Side-chain replacements in a minibinder against an ankyrin repeat-containing protein

The target is an ankyrin repeat-containing protein from the 50 kb inversion clade.

Target sequence: MNKNNTVQLKAAAEVGNIDFFYAVIQDDPYILECMDSIPFVETPLHVAASKGHLKFATEIMMLKPSFALKLNQQGFSPIHLAMQNDQTMMVYRFVNLNKDLVRVRGREGMTPLHFASQIGEVDLLAEFLFLCPESLST

Starting binder sequence: MDLEDLSEEDVEEFEELLEELGDLDELLEEYSDDEYRELIEEKMERAENPIVRRYYRQQYRRARRYFDDPRDAVRFMFRFIRYLRRR

Co-folded model of the target and the binder:
């Protein structure tokens, strides 16, 4: 895996530049699969989720859905990072695209439901319980 | 239907259709979402290749579940097919 191309993908995600992102993956077509094979890695989806780049994140969710389940080196998935950075619209976007993400386990087994409860996000907590009533049992 | 089920000629035709729709959007910025959607459907009906029409309809429906704006859906489809062809 070309580490310079990985830096460029994250730079594209930092500013939400989808055209630059595609320029990189067209020159290195298997870079996303290689990144996916690394157990703990910060993907472009993590970066976009933190920054709130909704359209960029939506594109990556469709292009490489597995990135939504990846944990970075700190044990956070993209939806956890969106919550930590107060990117509420991103959180709703993730859950609308894949409701199972309300149950993704991050560091210490924490789910988005656990995070919403800890930070006092009452509206998110209510939405998560509406979308996934089963989350109360875990 | 997957991309690998299409012949090279079918894929080329599909990509050209998407590129044409993208070019028209740039030239006619005043189109509403409904007008652009109608243009998409008209172009699809004019495609003489039934395999391309079926594949396009399938991919457009998938993209529209993610993208509310039909322009964004078509732009994604064009970027995605070009990426898959490079692999």
């Amino acid at each position: 895996m070309n580490k310079n191309n990985t830096v460029q993908l994250k730079a594209a995600a930092e500013v939400g530049n989808i055209d630059f992102f595609y320029a990189v993956i067209q020159d290195d077509p298997y870079i996303l699969e290689c990144m996916d094979s690394i157990p703990f890695v910060e993907t472009p989806l993590h970066v976009a989720a933190s920054k709130g780049h909704l359209k960029f994140a939506t594109e990556i969710m469709m292009l490489k859905p597995s990135f939504a389940l990846k944990l970075n080196q700190q044990g956070f998935s993209p939806i956890h990072l969106a919550m930590q950075n107060d990117q509420t619209m991103m959180v709703y976007r993730f859950v609308n695209l894949n409701k199972d993400l309300v149950r993704v386990r991050g560091r210490e087994g924490m789910t988005p439901l656990h995070f919403a409860s800890q930070i006092g996000e009452v509206d998110l907590l209510a939405e998560f319980l509406f979308l996934c009533p089963e989350s109360l049992s875990t | 239907m997957d991309l690998e089920d299409l012949s090279e000629e079918d894929v080329e035709e599909f990509e050209e259709l998407l590129e044409e729709l993208g070019d028209l959007d740039e030239l006619l910025e005043e189109y509403s979402d409904d007008e652009y959607r109608e243009l998409i459907e008209e172009k699809m009906e004019r495609a003489e290749n039934p395999i391309v029409r079926r594949y396009y309809r399938q991919q457009y429906r998938r993209a529209r579940r993610y993208f509310d704006d039909p322009r964004d859906a078509v732009r994604f489809m064009f970027r995605f097919i070009r990426y898959l062809r490079r692999r």

All structures and binding changes here are computed predictions, untested by measurement.

What happens when p.Phe67Leu puts a smaller hydrophobic residue in a binder loop? Predicted affinity is about the same, so the starting design remains the running best. Phe67 rests against the target's Thr58, Glu59 and Met62, and leucine keeps the latter two. Binder Tyr66 loses target Thr58 and Met61, but a new salt bridge from binder Arg79 to target Asp19 may compensate.

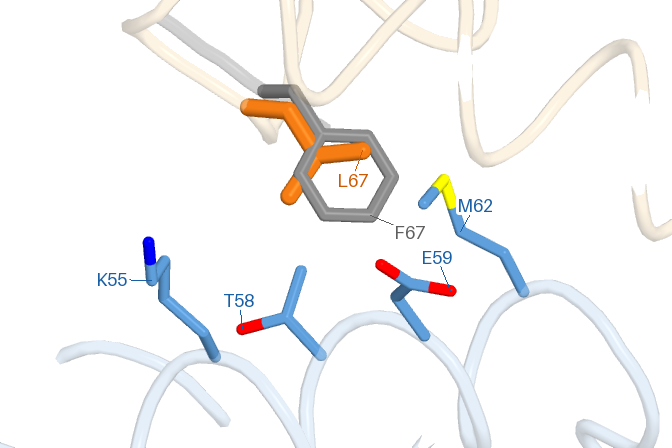
The p.Phe67Leu site, with the old side chain gray, the new one orange, and target Thr58, Glu59 and Met62 blue. Each close-up shows one of several predicted models, with close polar atoms joined by dashes; the description keeps to bonds found in a majority of the models.

How does the binder fare with p.Tyr66His + p.Arg87Gly? Predicted affinity hardly moves, and the pair is set aside. Histidine keeps target Met62 and Leu97 but loses Thr58 and Met61, while glycine gives up the salt bridge to target Glu33 and most contact with Pro29 and Tyr30. New hydrogen bonds, including one from binder Tyr83 to target Glu33, may offset these losses.

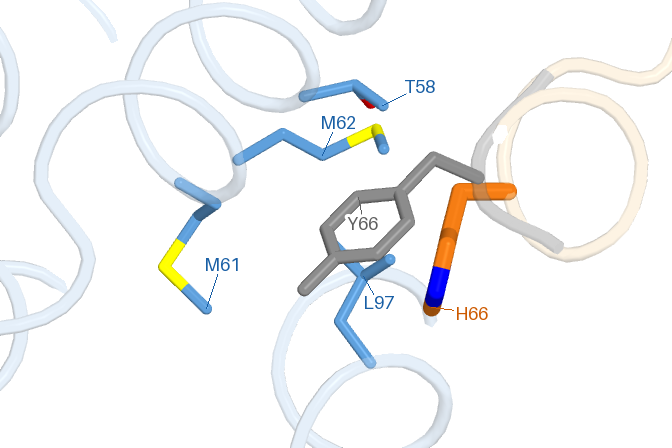
The p.Tyr66His site beside target Thr58, Met61, Met62 and Leu97.

What does p.Arg79Asn do in the binder's fourth helix? Predicted affinity decreases, so arginine stays. The shorter, neutral asparagine still touches target Tyr22 but cannot form the salt bridge to Glu59. Binder Arg75 pairs with that glutamate instead, apparently without making up the difference.

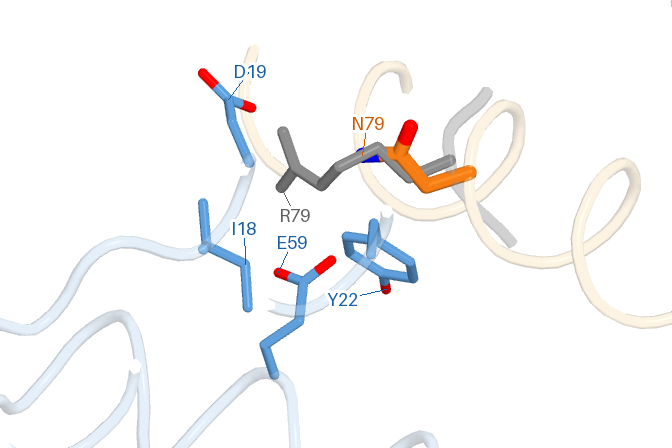
The p.Arg79Asn site near target Tyr22 and Glu59.

And p.Arg62Met, in the third helix? It is predicted to destabilize the complex and is dropped. The binder's Arg62 lies against the target's Met62, which happens to share its number. The variant cannot be placed reliably on the target, so the cause remains unclear.

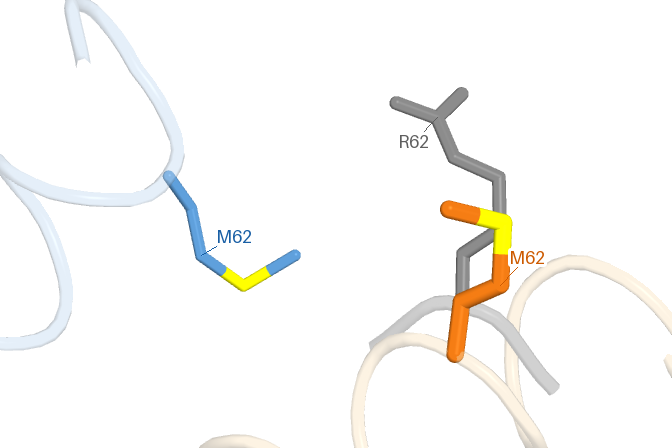
The binder's p.Arg62Met site beside target Met62.

What follows from p.Tyr83Trp + p.Arg87Glu, near the binder's C terminus? Predicted affinity decreases sharply, and neither is kept. Tyr83 nestles among target Tyr22, Ile25, Pro29 and Leu63 and hydrogen-bonds to the Pro29 backbone, while Arg87 pairs with target Glu33. Tryptophan might crowd its site and glutamate might repel Glu33, but the modelled arrangement is too uncertain to confirm either idea.

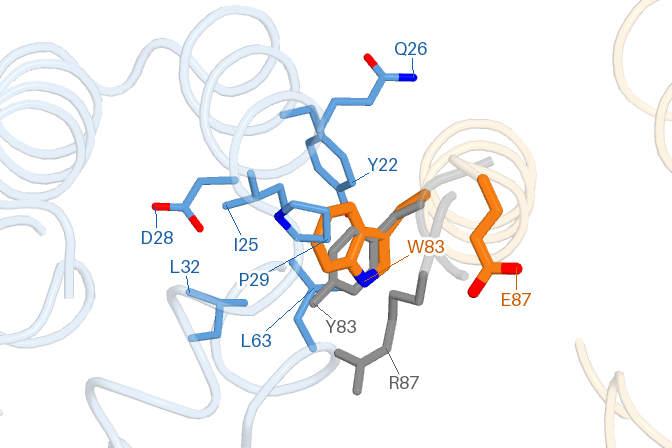
The p.Tyr83Trp + p.Arg87Glu sites with target Tyr22, Ile25, Pro29 and Leu63.

Suppose two neighboring charges go, in p.Arg86Ala + p.Arg87Phe? Predicted affinity is essentially unchanged, and the running best stands. Alanine loses the hydrogen bond to the backbone of target Gln26. Phenylalanine loses the salt bridge to target Glu33 but still covers Pro29 and Tyr30, whose rings may suit an aromatic partner.

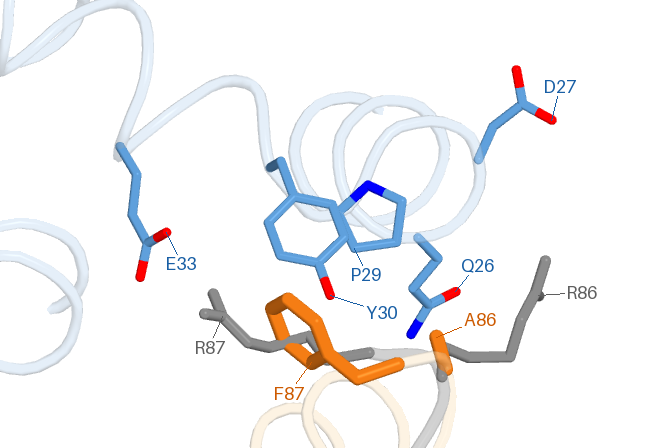
The p.Arg86Ala + p.Arg87Phe sites with target Gln26, Pro29, Tyr30 and Glu33.

What comes of removing a ring from the fourth helix with p.Phe76Ala? Predicted affinity increases, making this the running best. Phenylalanine contacts target Glu59 and Met62, whereas alanine touches only Met62, and binder Asp72 now packs against its salt-bridge partner, target Lys55. Less bulk beside the charged Glu59 may let the helix settle more comfortably.

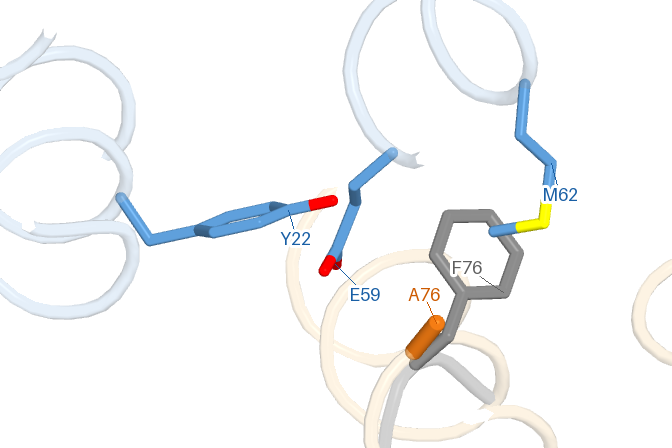
The p.Phe76Ala site near target Tyr22, Glu59 and Met62.

With Ala76 in place, what does p.Ala63Met + p.Asp72Thr bring? The pair is predicted to destabilize the complex greatly and is discarded. Ala63, in the third helix, only grazes target Met62, and Asp72, in the fourth, pairs with target Lys55. Crowding and a lost charge pair are both plausible causes, but there is no dependable model of this complex to distinguish them.

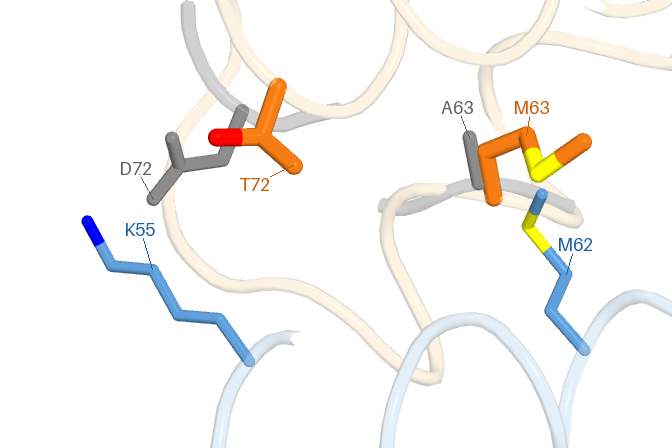
The p.Ala63Met + p.Asp72Thr variant laid onto the earlier pose, with target Lys55 and Met62.

How do the conservative replacements p.Leu39Ile + p.Arg86Lys turn out? They are predicted to stabilize the complex, and both join the running best. Position 39, in the second helix, has no lasting target contact, and by now position 86 only brushes target Gln26 with either side chain. The contacts do not explain the gain.

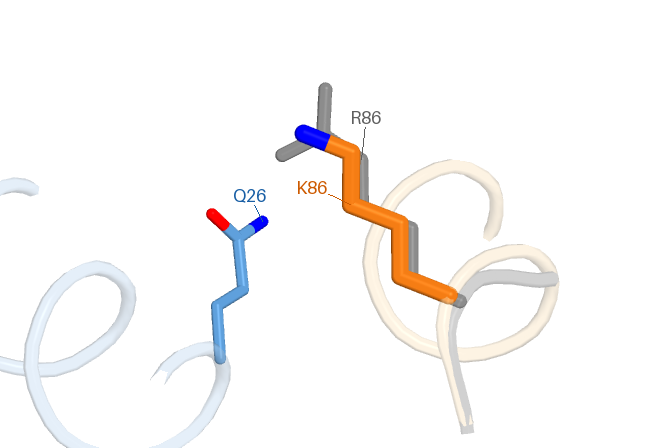
The p.Arg86Lys site beside target Gln26.

What does p.Phe67Leu do in this new background? Predicted affinity decreases steeply, so phenylalanine stays. Here the ring touches target Thr58 and Glu59, while leucine reaches only Thr58. Binder Ala76 also loses target Met62, although binder Arg79 again gains target Asp19. Perhaps the ring at 67 matters more once the one at 76 is gone: a replacement tolerated in one design can be costly in another.

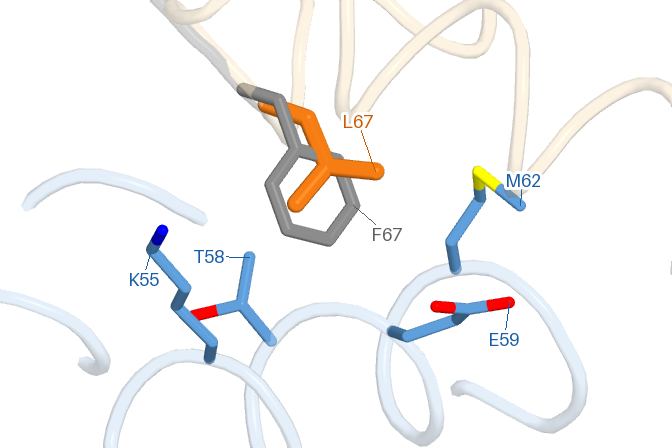
The p.Phe67Leu site with target Lys55, Thr58, Glu59 and Met62.

Where does p.Arg65His + p.Phe80Ile lead? Predicted affinity increases, and both are carried forward. Position 65 stays at the fringe of target Leu97, and isoleucine keeps phenylalanine's contacts with target Met62 and Leu63. Binder Ala63 now meets that methionine as Ala76 leaves it. The smaller residue at 80 may allow a snugger fit, but this round cannot credit either replacement alone.

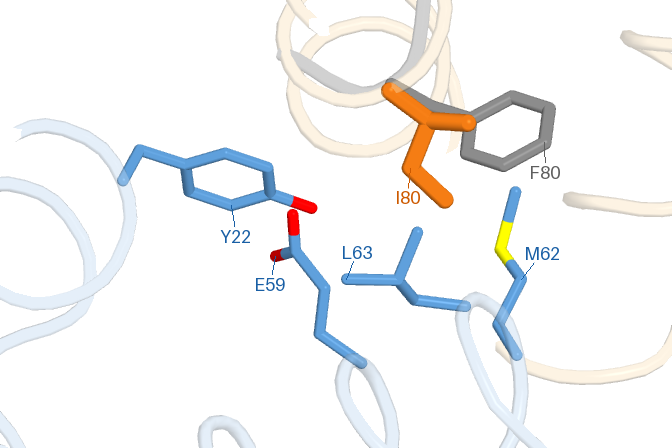
The p.Phe80Ile site beside target Met62 and Leu63.

What about p.Tyr60Phe + p.Arg87Leu? Together they are predicted to destabilize the complex, and neither is adopted. Position 60, in the third helix, makes no regular contact with the target. Leucine at 87 retains target Pro29 and Tyr30 but forfeits the Glu33 salt bridge, a possible cause that this pairing cannot isolate.

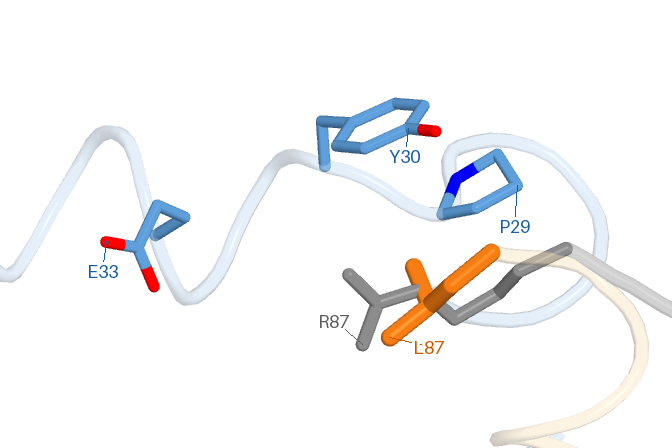
The p.Arg87Leu site with target Pro29, Tyr30 and Glu33.

Does p.Leu17Ile + p.Glu30Asp, in the first helix and a loop, make a difference? Predicted affinity decreases, and the running best is retained. Neither position steadily touches the target before or after, so the contacts offer no explanation.

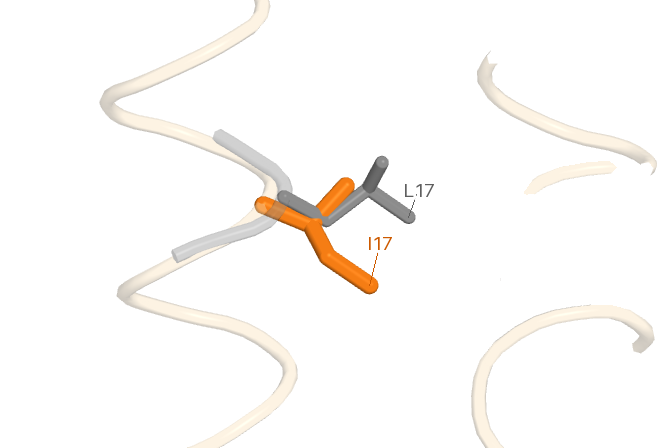
The p.Leu17Ile site, with no target residue near enough to draw.

What does p.Arg87Leu do by itself? Predicted affinity decreases, and arginine is kept. Leucine holds on to target Pro29 and Tyr30 and adds a backbone hydrogen bond to Tyr30, but loses the Glu33 salt bridge. That charge pair seems useful here. Its earlier loss with glycine or phenylalanine carried no net predicted cost, though in another background and alongside other replacements.

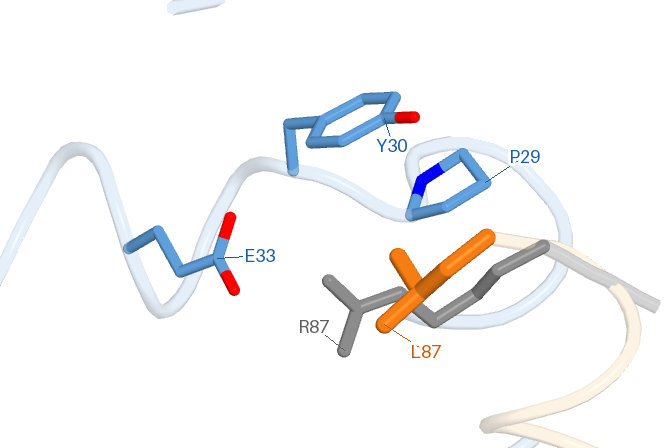
The p.Arg87Leu replacement beside target Pro29, Tyr30 and Glu33.

How does the third helix respond to p.His65Tyr + p.Tyr66Glu? A large decrease in predicted affinity rules the pair out. Tyr66 lies across target Thr58, Met61, Met62 and Leu97, a mostly hydrophobic patch probably ill suited to a carboxylate. The binder shifts, with Glu66 making a backbone hydrogen bond to target Arg93 and Tyr65 skimming target Arg93 and Asn96. Binder Arg62 loses target Met62, and binder Tyr83 no longer packs against target Pro29.

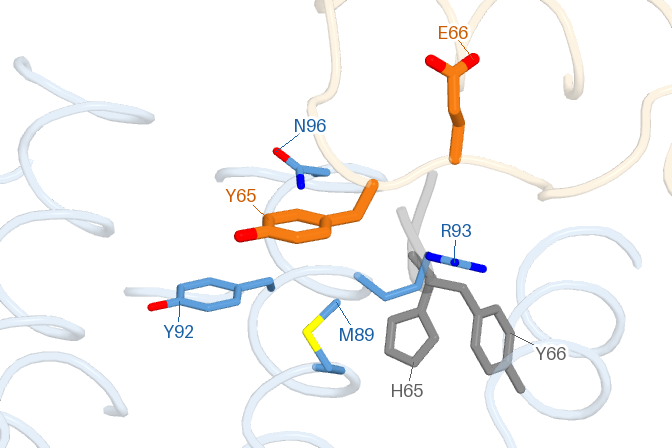
The p.His65Tyr + p.Tyr66Glu sites, with the old binder laid onto the new pose near target Arg93 and Asn96.

What if p.Arg79Ser puts a small polar residue in the fourth helix? This is predicted to destabilize the complex and is not kept. Serine touches target Tyr22 but loses Ile18 and the Glu59 salt bridge, which binder Arg75 takes over. As with asparagine, the result suggests that position 79 needs length and positive charge.

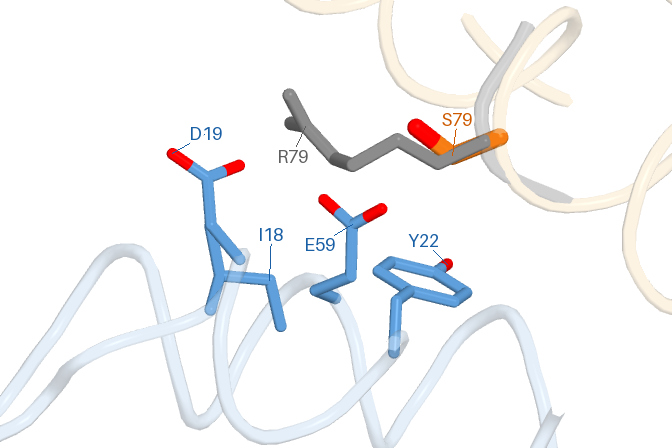
The p.Arg79Ser site near target Ile18, Tyr22 and Glu59.

What is the effect of adding a charge to the first helix with p.Leu27Glu? Predicted affinity stays about level, and the running best keeps leucine. Neither side chain has a persistent partner on the target.

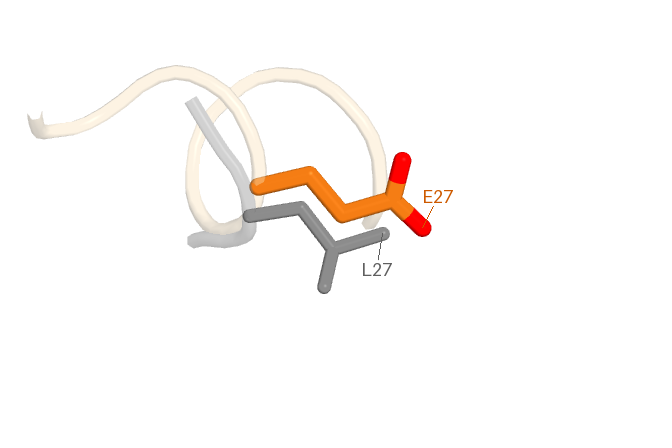
The p.Leu27Glu site, with no target residue close enough to show.

And removing a charge from the fourth helix, with p.Arg71Ala? Predicted affinity decreases, so Arg71 remains. Neither residue consistently reaches the target, and binder His65 even gains contact with target Leu97, leaving the loss unexplained.

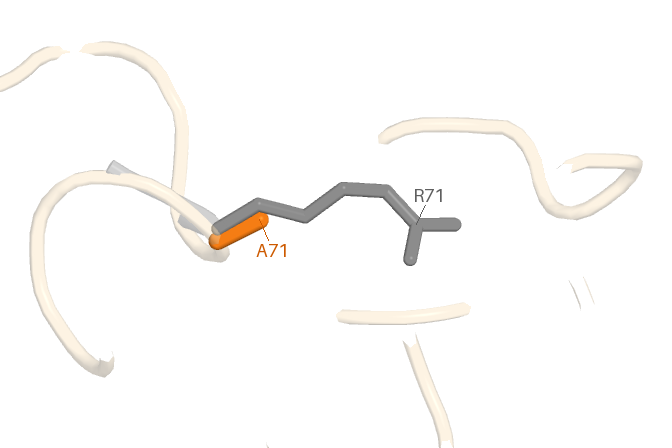
The p.Arg71Ala site, with no target residue within drawing range.

What happens when p.Glu38Arg reverses a charge in the second helix? The predicted stability of the complex is much the same, and the replacement is not taken up. Neither residue maintains contact with the target.

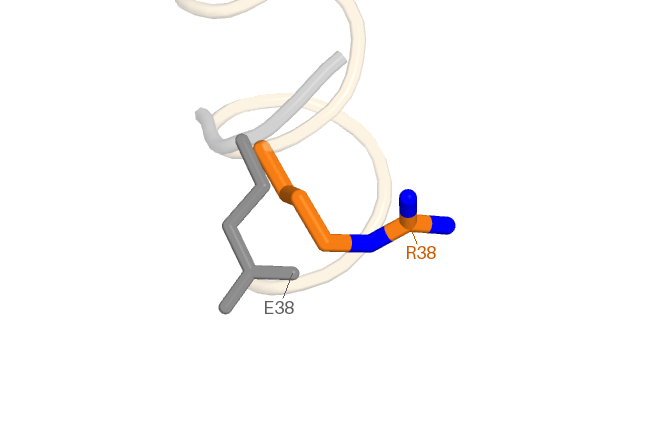
The p.Glu38Arg site, with no nearby target residue to draw.

The best design overall carries p.Leu39Ile + p.Arg65His + p.Phe76Ala + p.Phe80Ile + p.Arg86Lys, and its predicted affinity increases greatly over the start, with a confidently modelled interface.

Final binder sequence: MDLEDLSEEDVEEFEELLEELGDLDELLEEYSDDEYREIIEEKMERAENPIVRRYYRQQYRRARHYFDDPRDAVRAMFRIIRYLRKR

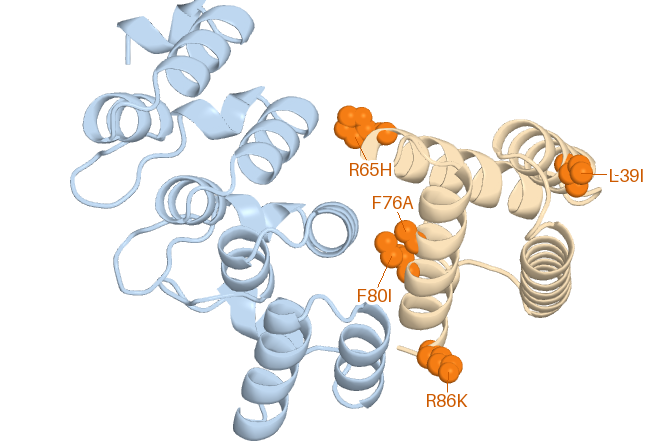
The final complex, with the target pale blue, the binder pale orange and the changed side chains as orange spheres.

So what does this target want from a binder? The predictions favor aromatic rings at binder positions 66 and 67, over the target surface around Thr58 and Met62. Nearby they favor less bulk: alanine at 76 and, judging from paired replacements, alanine at 63 and isoleucine at 80. They also favor keeping binder Arg62 against target Met62 and binder Tyr83 among target Tyr22, Ile25, Pro29 and Leu63.

Around this core, the favored design matches charges, with binder Asp72, Arg79 and Arg87 facing target Lys55, Glu59 and Glu33, respectively. The evidence is clearest for Arg79. The predictions argue against short neutral residues at 79, leucine at 87, and leucine at 67 in a design carrying Ala76. Less certainly, because each came with another replacement, they disfavor glutamate at 66 or 87, threonine at 72, and extra bulk at 63 or 83.